Antibody Fv variants against a DUF4325 domain-containing protein

A tryptophan set in a loop among acidic residues marks the site considered here, on a DUF4325 domain-containing protein from Pseudomonadota. The site also takes in a second acidic loop and a helical surface bearing aliphatic and polar side chains. Every structure and binding effect described below is a computational prediction, not a measurement.

The target sequence is: MINNKITIDVSQFSEDPWGRDEQDNPISSGAAFRKQYLIEAFNQYDKVIVDFSKLQDMPDSGFLGESFVGLVKHDGFTYEEVLKKLVVLPQDEFYPITVEQIITLARDEYKRVNMQGK

The starting Fv is: VH: EVQLVQSGAEVKKPGSSVKVSCKASGGTFGDYIISWVRQAPGQGLEWMGGIFVKLGRTNYAQKFQGRVTITADESTSTAYMELSSLRSEDTAVYYCARRDDDGDGKIDSWGQGTLVTVSS VL: NFMLTQPHSVSESPGKTVTISCTRSSLKIVPRRVYWYQQRPGSAPTTVIYRGNKLASGVPDRFSGSIDSSSNSASLTISGLKTEDEADYYCQSIVKNPISLVFGGGTKLTVL

This is the structural model for those sequences.
């Protein structure tokens, strides 16, 4: 009845997560967050709740892209899997929409390149 | 070096609208955010809003919500800012500015500014 | 939401050092989201400092940026003042929920 799910409190990883990888931010980049928290969570759970609500402000698009699109580009997940499993908090008009736009933009670019034989 | 070239000065009557253009030369236009910042005579800089060109996603300062419309045409590398229901306090120099990510990057280019004078 | 407060004016003699403060009224200042602009009379602004302490291309290294967490403020420091440094200086920060850019009120620097 209750789905297998995990909640990841992003503030426990960092109070100021930003940037794609160690070149941008040697401490708390999107690549580091993905490797430490997301890969295991997406392998083990049906729903992965990523909670940004304790952060003062939303991370940059580099962090969000490397965290979530990185699962597809580097870790063998599909865009459909990521979109199906991922839940973003807070459920406001900014965080879920921004994250979904980043993921769907990457998916649509992949479709364009591969469907056109590029 | 990227250059942002704005349309010329305008004199407008109260209640009318103005549309200022900002044409980018050099670099890839679609990957940037074009921000609009105004400065009334003797006053500081005031952010009005911006557009992430690739997505067409706009954000407006609450003060201008409902009066400002920001658009972009990627094919001509031109952004536009339209301000409606003009009042005398809208007299200002209007700047466009380009930044290289979703607001965390630096502004790497400013337009020369467009004076809009609102007078009866 | 929040304000960035700067002194209205500062002045100092050529060769000396000046510091311009920028204090955030609420919530913790985010160092990587602090920017500084120089505006000479009749000209568009130009970027001096980005991400709190990084020097924009072409800006002399006598300009520097810093953050003081205890006072919730950023500072622009100009050493070896020259008459050409006489300008208005603005700090700026970013909020991303929704995206909004916030400028300080500006500081007029006079070099006596």
């Amino acid at each position: 009845m209750i789905n297998n799910k995990i909640t990841i409190d992003v503030s426990q990883f960092s109070e100021d997560p930003w940037g794609r990888d160690e070149q941008d931010n040697p401490i708390s980049s999107g690549a580091a967050f993905r490797k430490q928290y997301l890969i295991e969570a997406f392998n083990q759970y049906d729903k992965v709740i990523v909670d940004f609500s304790k952060l003062q402000d939303m991370p940059d698009s580099g962090f969000l892209g490397e965290s979530f699109v990185g699962l597809v580009k580097h870790d063998g997940f599909t865009y459909e899997e990521v979109l199906k499993k991922l839940v973003v908090l807070p459920q406001d008009e900014f965080y879920p929409i921004t994250v979904e736009q980043i993921i769907t933009l990457a998916r649509d670019e992949y479709k364009r390149v591969n469907m056109q034989g590029k | 070096e990227v250059q942002l070239v704005q349309s010329g000065a305008e004199v407008k009557k109260p209640g009318s609208s103005v549309k200022v253009s900002c044409k980018a030369s050099g670099g890839t236009f679609g990957d940037y955010i074009i921000s609009w910042v105004r400065q009334a005579p003797g006053q500081g800089l005031e952010w009005m809003g911006g557009i992430f060109v690739k997505l067409g996603r706009t954000n407006y300062a609450q003060k201008f919500q409902g009066r400002v419309t920001i658009t972009a045409d990627e094919s001509t590398s031109t952004a536009y800012m339209e301000l409606s229901s003009l009042r005398s306090e809208d007299t200002a120099v209007y700047y466009c500015a380009r930044r290289d990510d979703d607001g965390d990057g630096k502004i790497d280019s400013w337009g020369q500014g467009t004076l809009v004078t609102v007078s009866s | 939401n929040f304000m960035l407060t700067q002194p209205h004016s500062v002045s100092e003699s050529p060769g000396k050092t000046v510091t311009i403060s920028c204090t955030r009224s609420s919530l913790k200042i985010v160092p990587r989201r602090v920017y500084w602009y120089q505006q000479r009379p009749g000209s568009a602004p130009t970027t001096v400092i980005y991400r709190g302490n990084k020097l924009a291309s072409g800006v002399p290294d006598r300009f520097s940026g810093s953050i003081d967490s205890s006072s919730n403020s950023a500072s622009l420091t100009i050493s070896g003042l020259k008459t050409e440094d006489e300008a208005d200086y603005y700090c700026q920060s970013i909020v991303k929920n929704p995206i909004s850019l916030v400028f300080g009120g500006g500081t007029k620097l006079t070099v006596l």

Residues are numbered sequentially along each chain, not by an antibody scheme. Binder residues carry the prefix VH or VL, and unprefixed residues belong to the target. Each variant is compared with its parent, the best design up to that point.

In the starting model, VL K28, VL R32 and VL R33 of CDR-L1 form salt bridges with E15, D16 and D57, respectively, and VL R32 also lies against the tryptophan, W18. CDR-H2 meets the helical surface through VH L55 and VH R57, while CDR-H3 and CDR-L3 reach the loop from D57 to D60.

The affinity of the VH F52Q/VL P98H variant is estimated to be higher than that of the starting design. In CDR-H2, a phenylalanine with no persistent contact gives way to a glutamine that hydrogen-bonds to S61. In CDR-L3, the proline rests on F94, whereas the histidine lies against D60. Nearby, VL K96 exchanges packing on M58 for a main-chain hydrogen bond with it. Polar side chains plausibly suit D60 and S61, although the contributions of the substitutions cannot be separated. Both are carried forward.

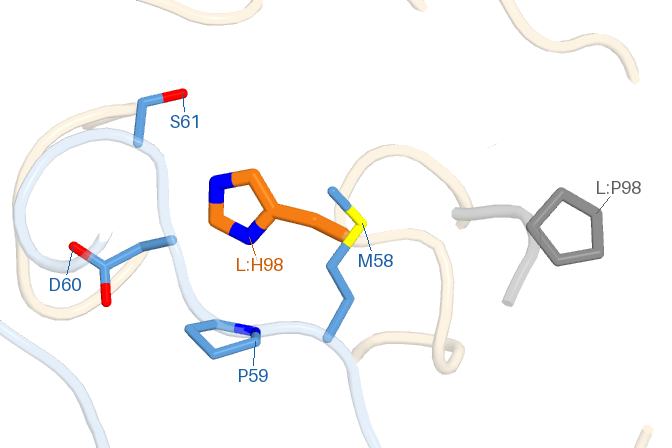
VL P98H near M58, D60 and S61, with the old binder superposed on the new pose, the old side chain in gray, the new one in orange and target residues in blue. Only one of the repeated predictions is pictured each time, with dashes for its possible hydrogen bonds; the text goes by what most predictions agree on, which may be fewer bonds.

For VH D104A/VL V30L/VL R33V, the predicted outcome is a loss of binding. VL R33 lies against D57 and hydrogen-bonds to the M58 backbone, and valine does neither. The alanine in CDR-H3 gives up contact with W18, while the leucine in CDR-L1 gains packing on D16. Removing a cationic hydrogen-bond donor from an acidic surface is a likely cost, though it is not isolated here. The parent is retained.

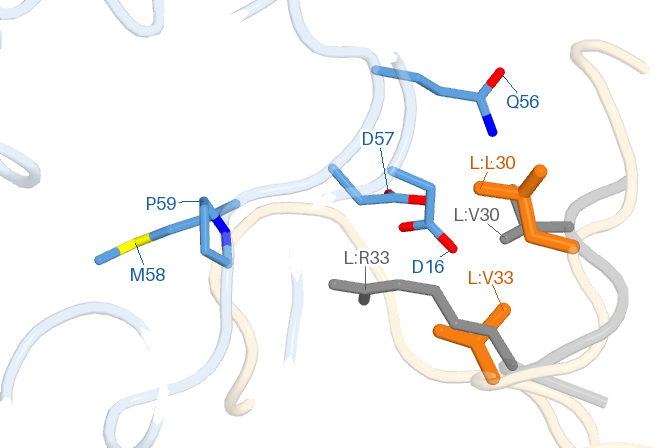
VL V30L/VL R33V beside D16, D57 and M58.

The VH K106P/VL V30R/VL H98P variant is expected to bind less tightly than the parent. The new arginine forms a salt bridge with D57, which the valine only grazes, and VH position 106 has no stable contact in either form. The restored VL proline leaves D60 for F94, and hydrogen bonds from VH Q52 and VH D101 to S61 disappear. The added charge pair apparently fails to offset the losses around S61, and the variant is set aside.

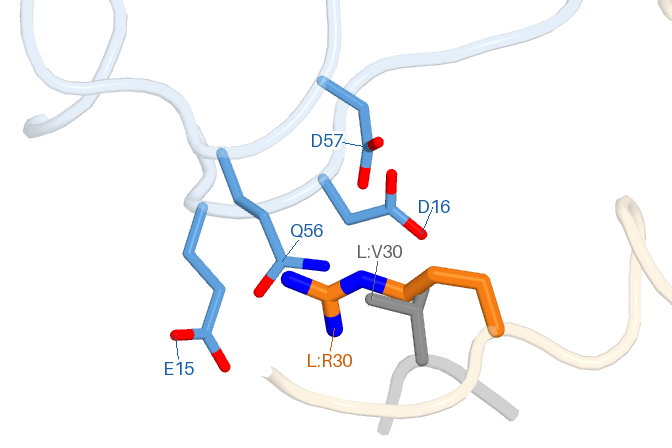
VL V30R among E15, D16, Q56 and D57.

The estimated affinity of VH L55Y/VH D101I/VL V30I is far below that of the parent, which is kept. The variant cannot be placed reliably on the target, so only the old contacts offer clues. VH L55 sits against Q101, I102 and L105, where a tyrosine might fit poorly. VH D101 hydrogen-bonds to S61, as an isoleucine side chain cannot, and VL V30 makes only glancing contact. Any of the substitutions could contribute.

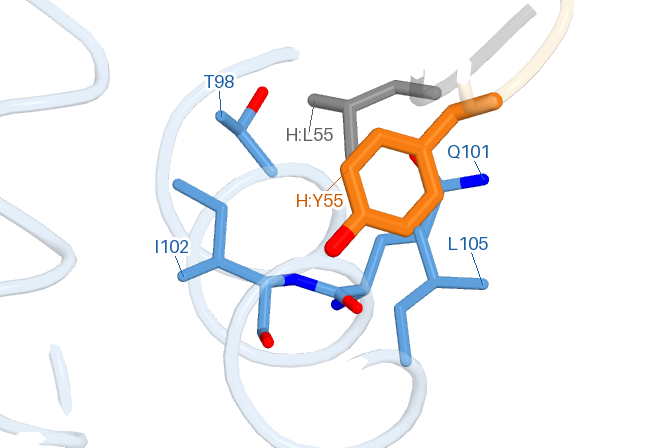
VH L55Y near Q101, I102 and L105, with the variant superposed on the earlier design's pose.

The computed outcome of VH R57L/VL H98P is a large loss of engagement, again without a dependable model of the complex. In the parent, VH R57 hydrogen-bonds to T98 and VL H98 contacts D60. Leucine has no side-chain donor, and proline at VL position 98 contacts F94 instead in the earlier models, so separate parts of the interface may be weakened at once. Neither substitution is kept.

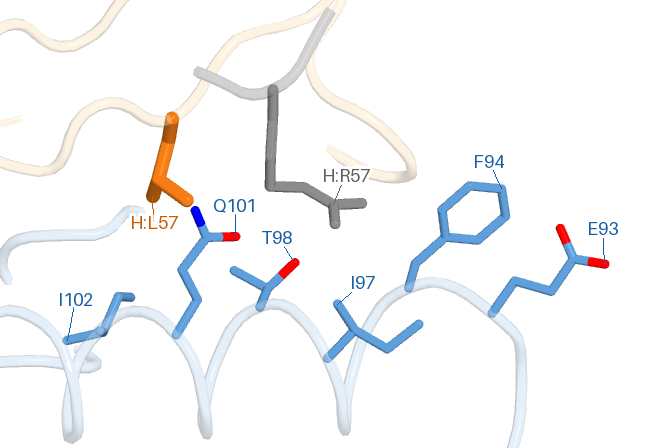
VH R57L with E93, I97, T98 and Q101.

The VL V95G variant is predicted to bind more tightly than the parent. This CDR-L3 position only brushes D57 as either valine or glycine, so its own contacts do not explain the gain. However, VL R33 acquires a salt bridge with D16, which suggests that removing the branched side chain lets the neighbouring loops settle more favorably. This variant becomes the parent.

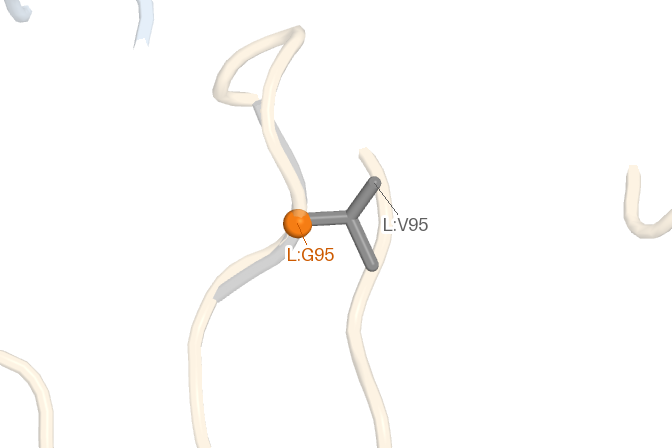
VL V95G, with no target residue near enough to be drawn.

The affinity of VH D102S/VL R51G/VL K96R is estimated to be far higher than that of the parent. In CDR-H3, the serine trades the aspartate's salt bridge with R20 for a hydrogen bond to the G62 backbone. VL R96 keeps the main-chain bond to M58 and adds a hydrogen bond to the Q56 backbone. The glycine in CDR-L2 gives up packing on W18, and elsewhere the VH L55 backbone gains a bond to Q101. Bonds to the target's main chain may be worth more here than the contacts surrendered, but no single substitution can be credited. All three are carried forward.

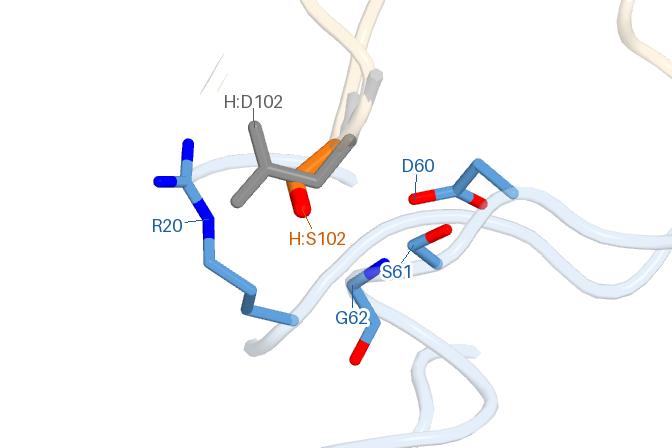
VH D102S beside R20, S61 and G62.

For VH R57T, the modelled outcome is a loss of binding. The arginine lies along I97 and Q101 and hydrogen-bonds to T98 and the E93 backbone, whereas threonine makes no lasting contact. This single substitution points to a need for reach, since arginine offers both a long stem for packing on the helix and donors at its tip. VH R57 stays.

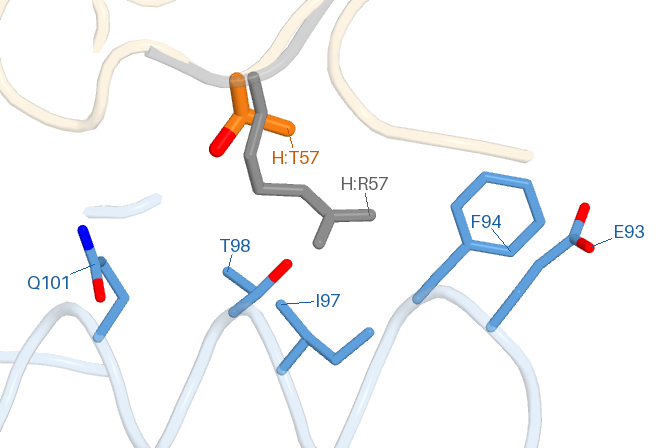
VH R57T facing E93, I97, T98 and Q101.

The VL L27G variant is expected to bind about as well as the parent. The CDR-L1 leucine rests against Q56, which glycine scarcely reaches. That contact between an aliphatic side chain and a polar loop residue seems to contribute little. The parent is unchanged.

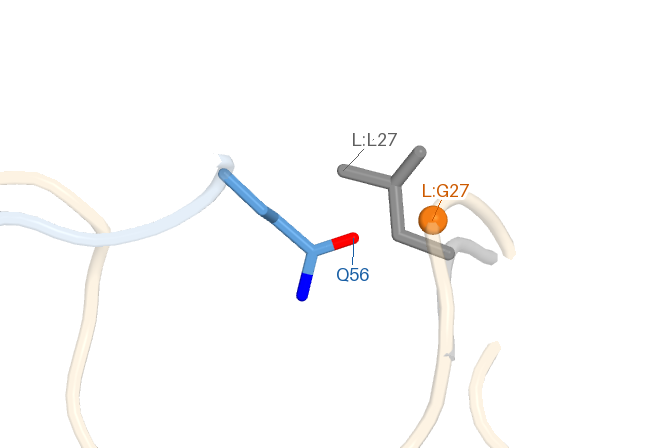
VL L27G next to Q56.

The estimated affinity of VH G103E is far lower than that of the parent. The CDR-H3 glycine hydrogen-bonds to D60 through its backbone. Glutamate instead forms a salt bridge with R20, but comes close to the like charge of D24, and VL R33 loses its salt bridges with D16 and D57. Repulsion and added bulk probably disturb the interface well beyond the substituted position, and the glycine is retained.

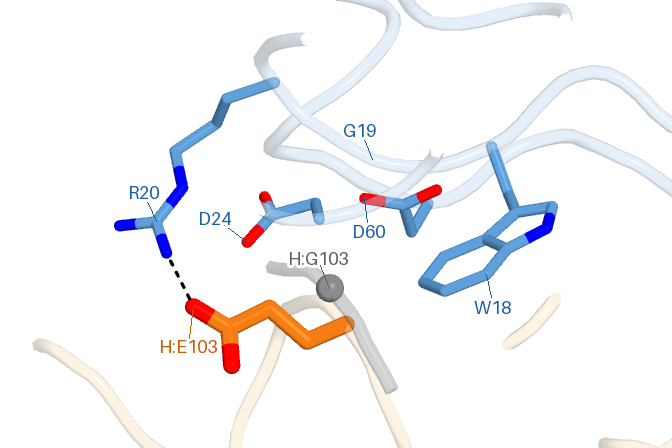
VH G103E among W18, R20, D24 and D60.

The predicted outcome of VH S102D/VL R96K/VL H98Y is a large loss. The aspartate regains R20 but lacks the serine's bond to the G62 backbone, and the lysine lacks the arginine's bond to the Q56 backbone. Tyrosine keeps the histidine's contact with D60 but not with M58. The links from VH R57 to T98 and from VL R33 to D57, a hydrogen bond and a salt bridge, also break. The result is consistent with a role for the serine and arginine, although the tyrosine may share responsibility. The parent stands.

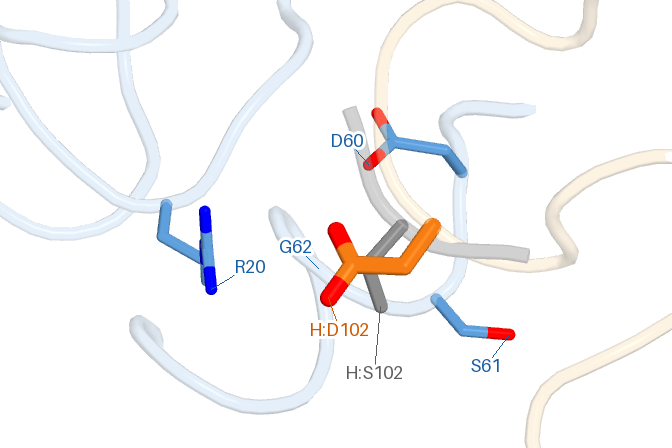
VH S102D with R20, D60, S61 and G62.

The VL R32W/VL R33Y variant is expected to bind far less tightly than the parent, and its placement on the target is uncertain. In the parent, these arginines together pair with D16 and D57, lie against W18 and hydrogen-bond to the M58 backbone. Aromatic rings could offer packing but no positive charge, which this acidic patch appears to favor. Both arginines are kept.

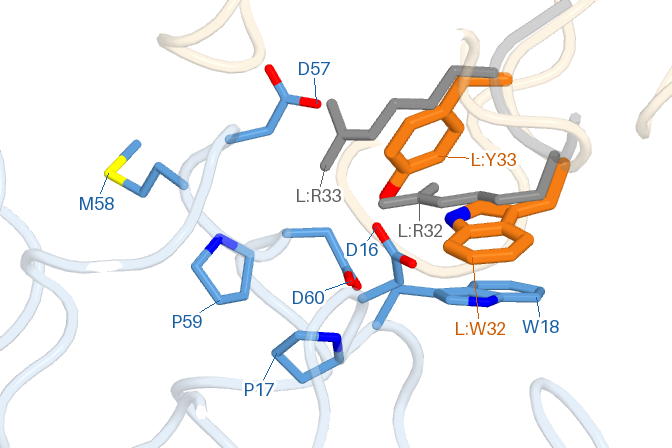
VL R32W/VL R33Y near D16, W18, D57 and M58.

The affinity of VH D101H is estimated to fall far below that of the parent. Histidine preserves the main-chain bond with S61, but its ring merely rests on that residue, where the aspartate side chain forms a hydrogen bond. The bond from VH S102 to G62 and the contact of VL H98 with D60 are lost as well. A compact acceptor at the start of this short helical stretch seems to hold the surrounding contacts in register. The aspartate is retained.

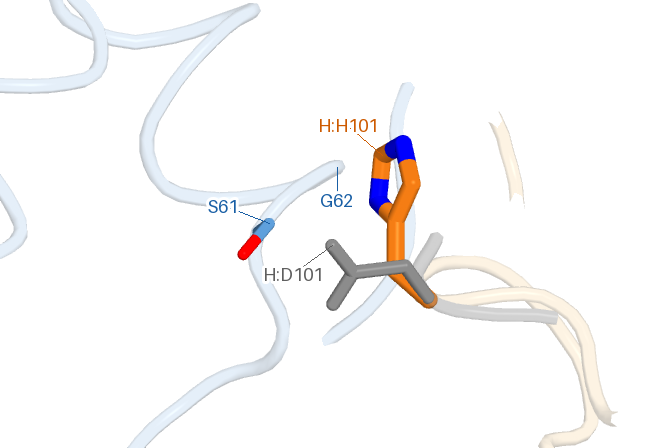
VH D101H beside S61 and G62.

For VH R57S/VL R33Y, the computed outcome is a large loss of engagement. Serine hydrogen-bonds to Q101 but no longer reaches E93, I97 or T98, and tyrosine maintains none of the arginine's contacts with D16, D57 and M58. VH Q52 also loses its bond to S61. Weakening the hold on both the helix and the acidic loops probably accounts for the size of the loss, and the variant is not carried forward.

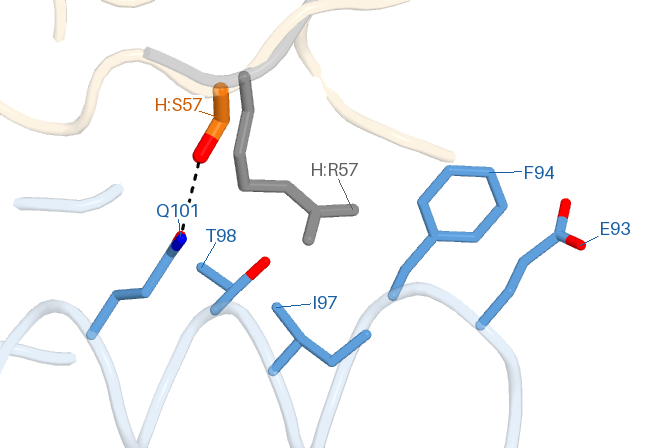
VH R57S alongside E93, I97, T98 and Q101.

The VH K54Y/VH D104K variant is predicted to bind less tightly than the parent. Both original residues are marginal to the interface, whereas the tyrosine settles on L105 and the new lysine on W18, so the contacts do not explain the loss. Removing a positive charge near E109 is one possible factor. Neither substitution is adopted.

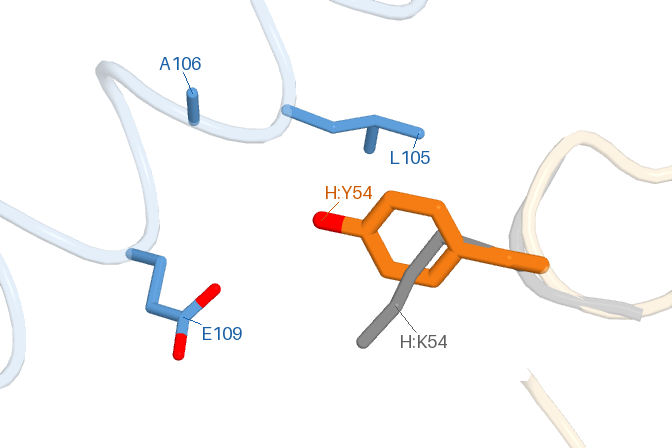
VH K54Y near L105, A106 and E109.

The estimated affinity of VH D100S is close to that of the parent. Neither side chain makes sustained contact with the target, which probably explains the tolerance at this CDR-H3 position, in contrast to its neighbour VH D101. The parent is retained.

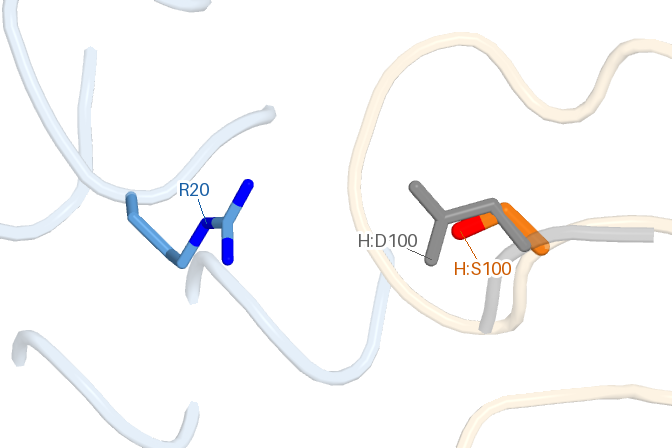
VH D100S shown with R20.

The best design overall carries VH F52Q/VH D102S/VL R51G/VL V95G/VL K96R/VL P98H. It is predicted to bind far more tightly than the starting Fv, and its interface is modelled with confidence.

Its sequence is: VH: EVQLVQSGAEVKKPGSSVKVSCKASGGTFGDYIISWVRQAPGQGLEWMGGIQVKLGRTNYAQKFQGRVTITADESTSTAYMELSSLRSEDTAVYYCARRDDSGDGKIDSWGQGTLVTVSS VL: NFMLTQPHSVSESPGKTVTISCTRSSLKIVPRRVYWYQQRPGSAPTTVIYGGNKLASGVPDRFSGSIDSSSNSASLTISGLKTEDEADYYCQSIGRNHISLVFGGGTKLTVL

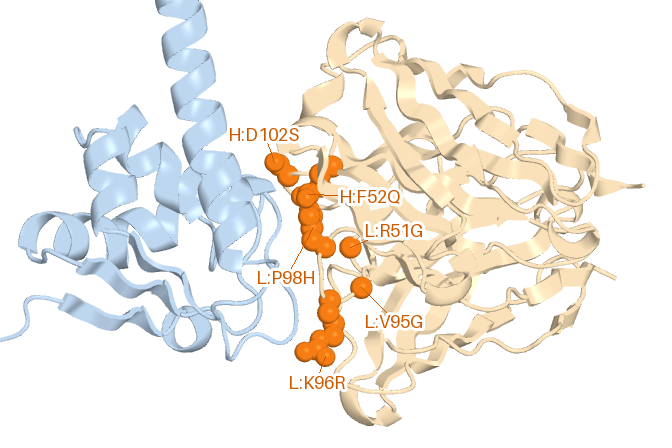
The whole final complex, with the target in pale blue, the binder in pale orange and side chains that differ from the start as orange spheres.

The predictions favor a binder that holds three parts of this target together. At the acidic patch of E15, D16 and D57, they favor long cationic side chains, supplied by VL K28, VL R32 and VL R33, with VL R32 also covering W18. Along the segment from Q56 to G62, they favor well-placed polar groups, often directed at the target's backbone: glutamine at VH 52, aspartate at VH 101, serine at VH 102, arginine at VL 96 and histidine at VL 98, supported by glycines at VH 103 and VL 95. On the helix bearing T98 and Q101, they favor arginine at VH 57 beside leucine at VH 55. Single substitutions support the preferences at VH 57, VH 101, VH 103 and VL 95, while the others rest on grouped substitutions or modelled contacts alone. VL 27 and VH 100 each tolerate a smaller residue. The changes to avoid, on these predictions, are shortening VH R57, replacing the CDR-L1 arginines with neutral residues, adding bulk at VH 101 or VH 103, and gaining a salt bridge with R20 at the expense of hydrogen bonds to D60 or G62.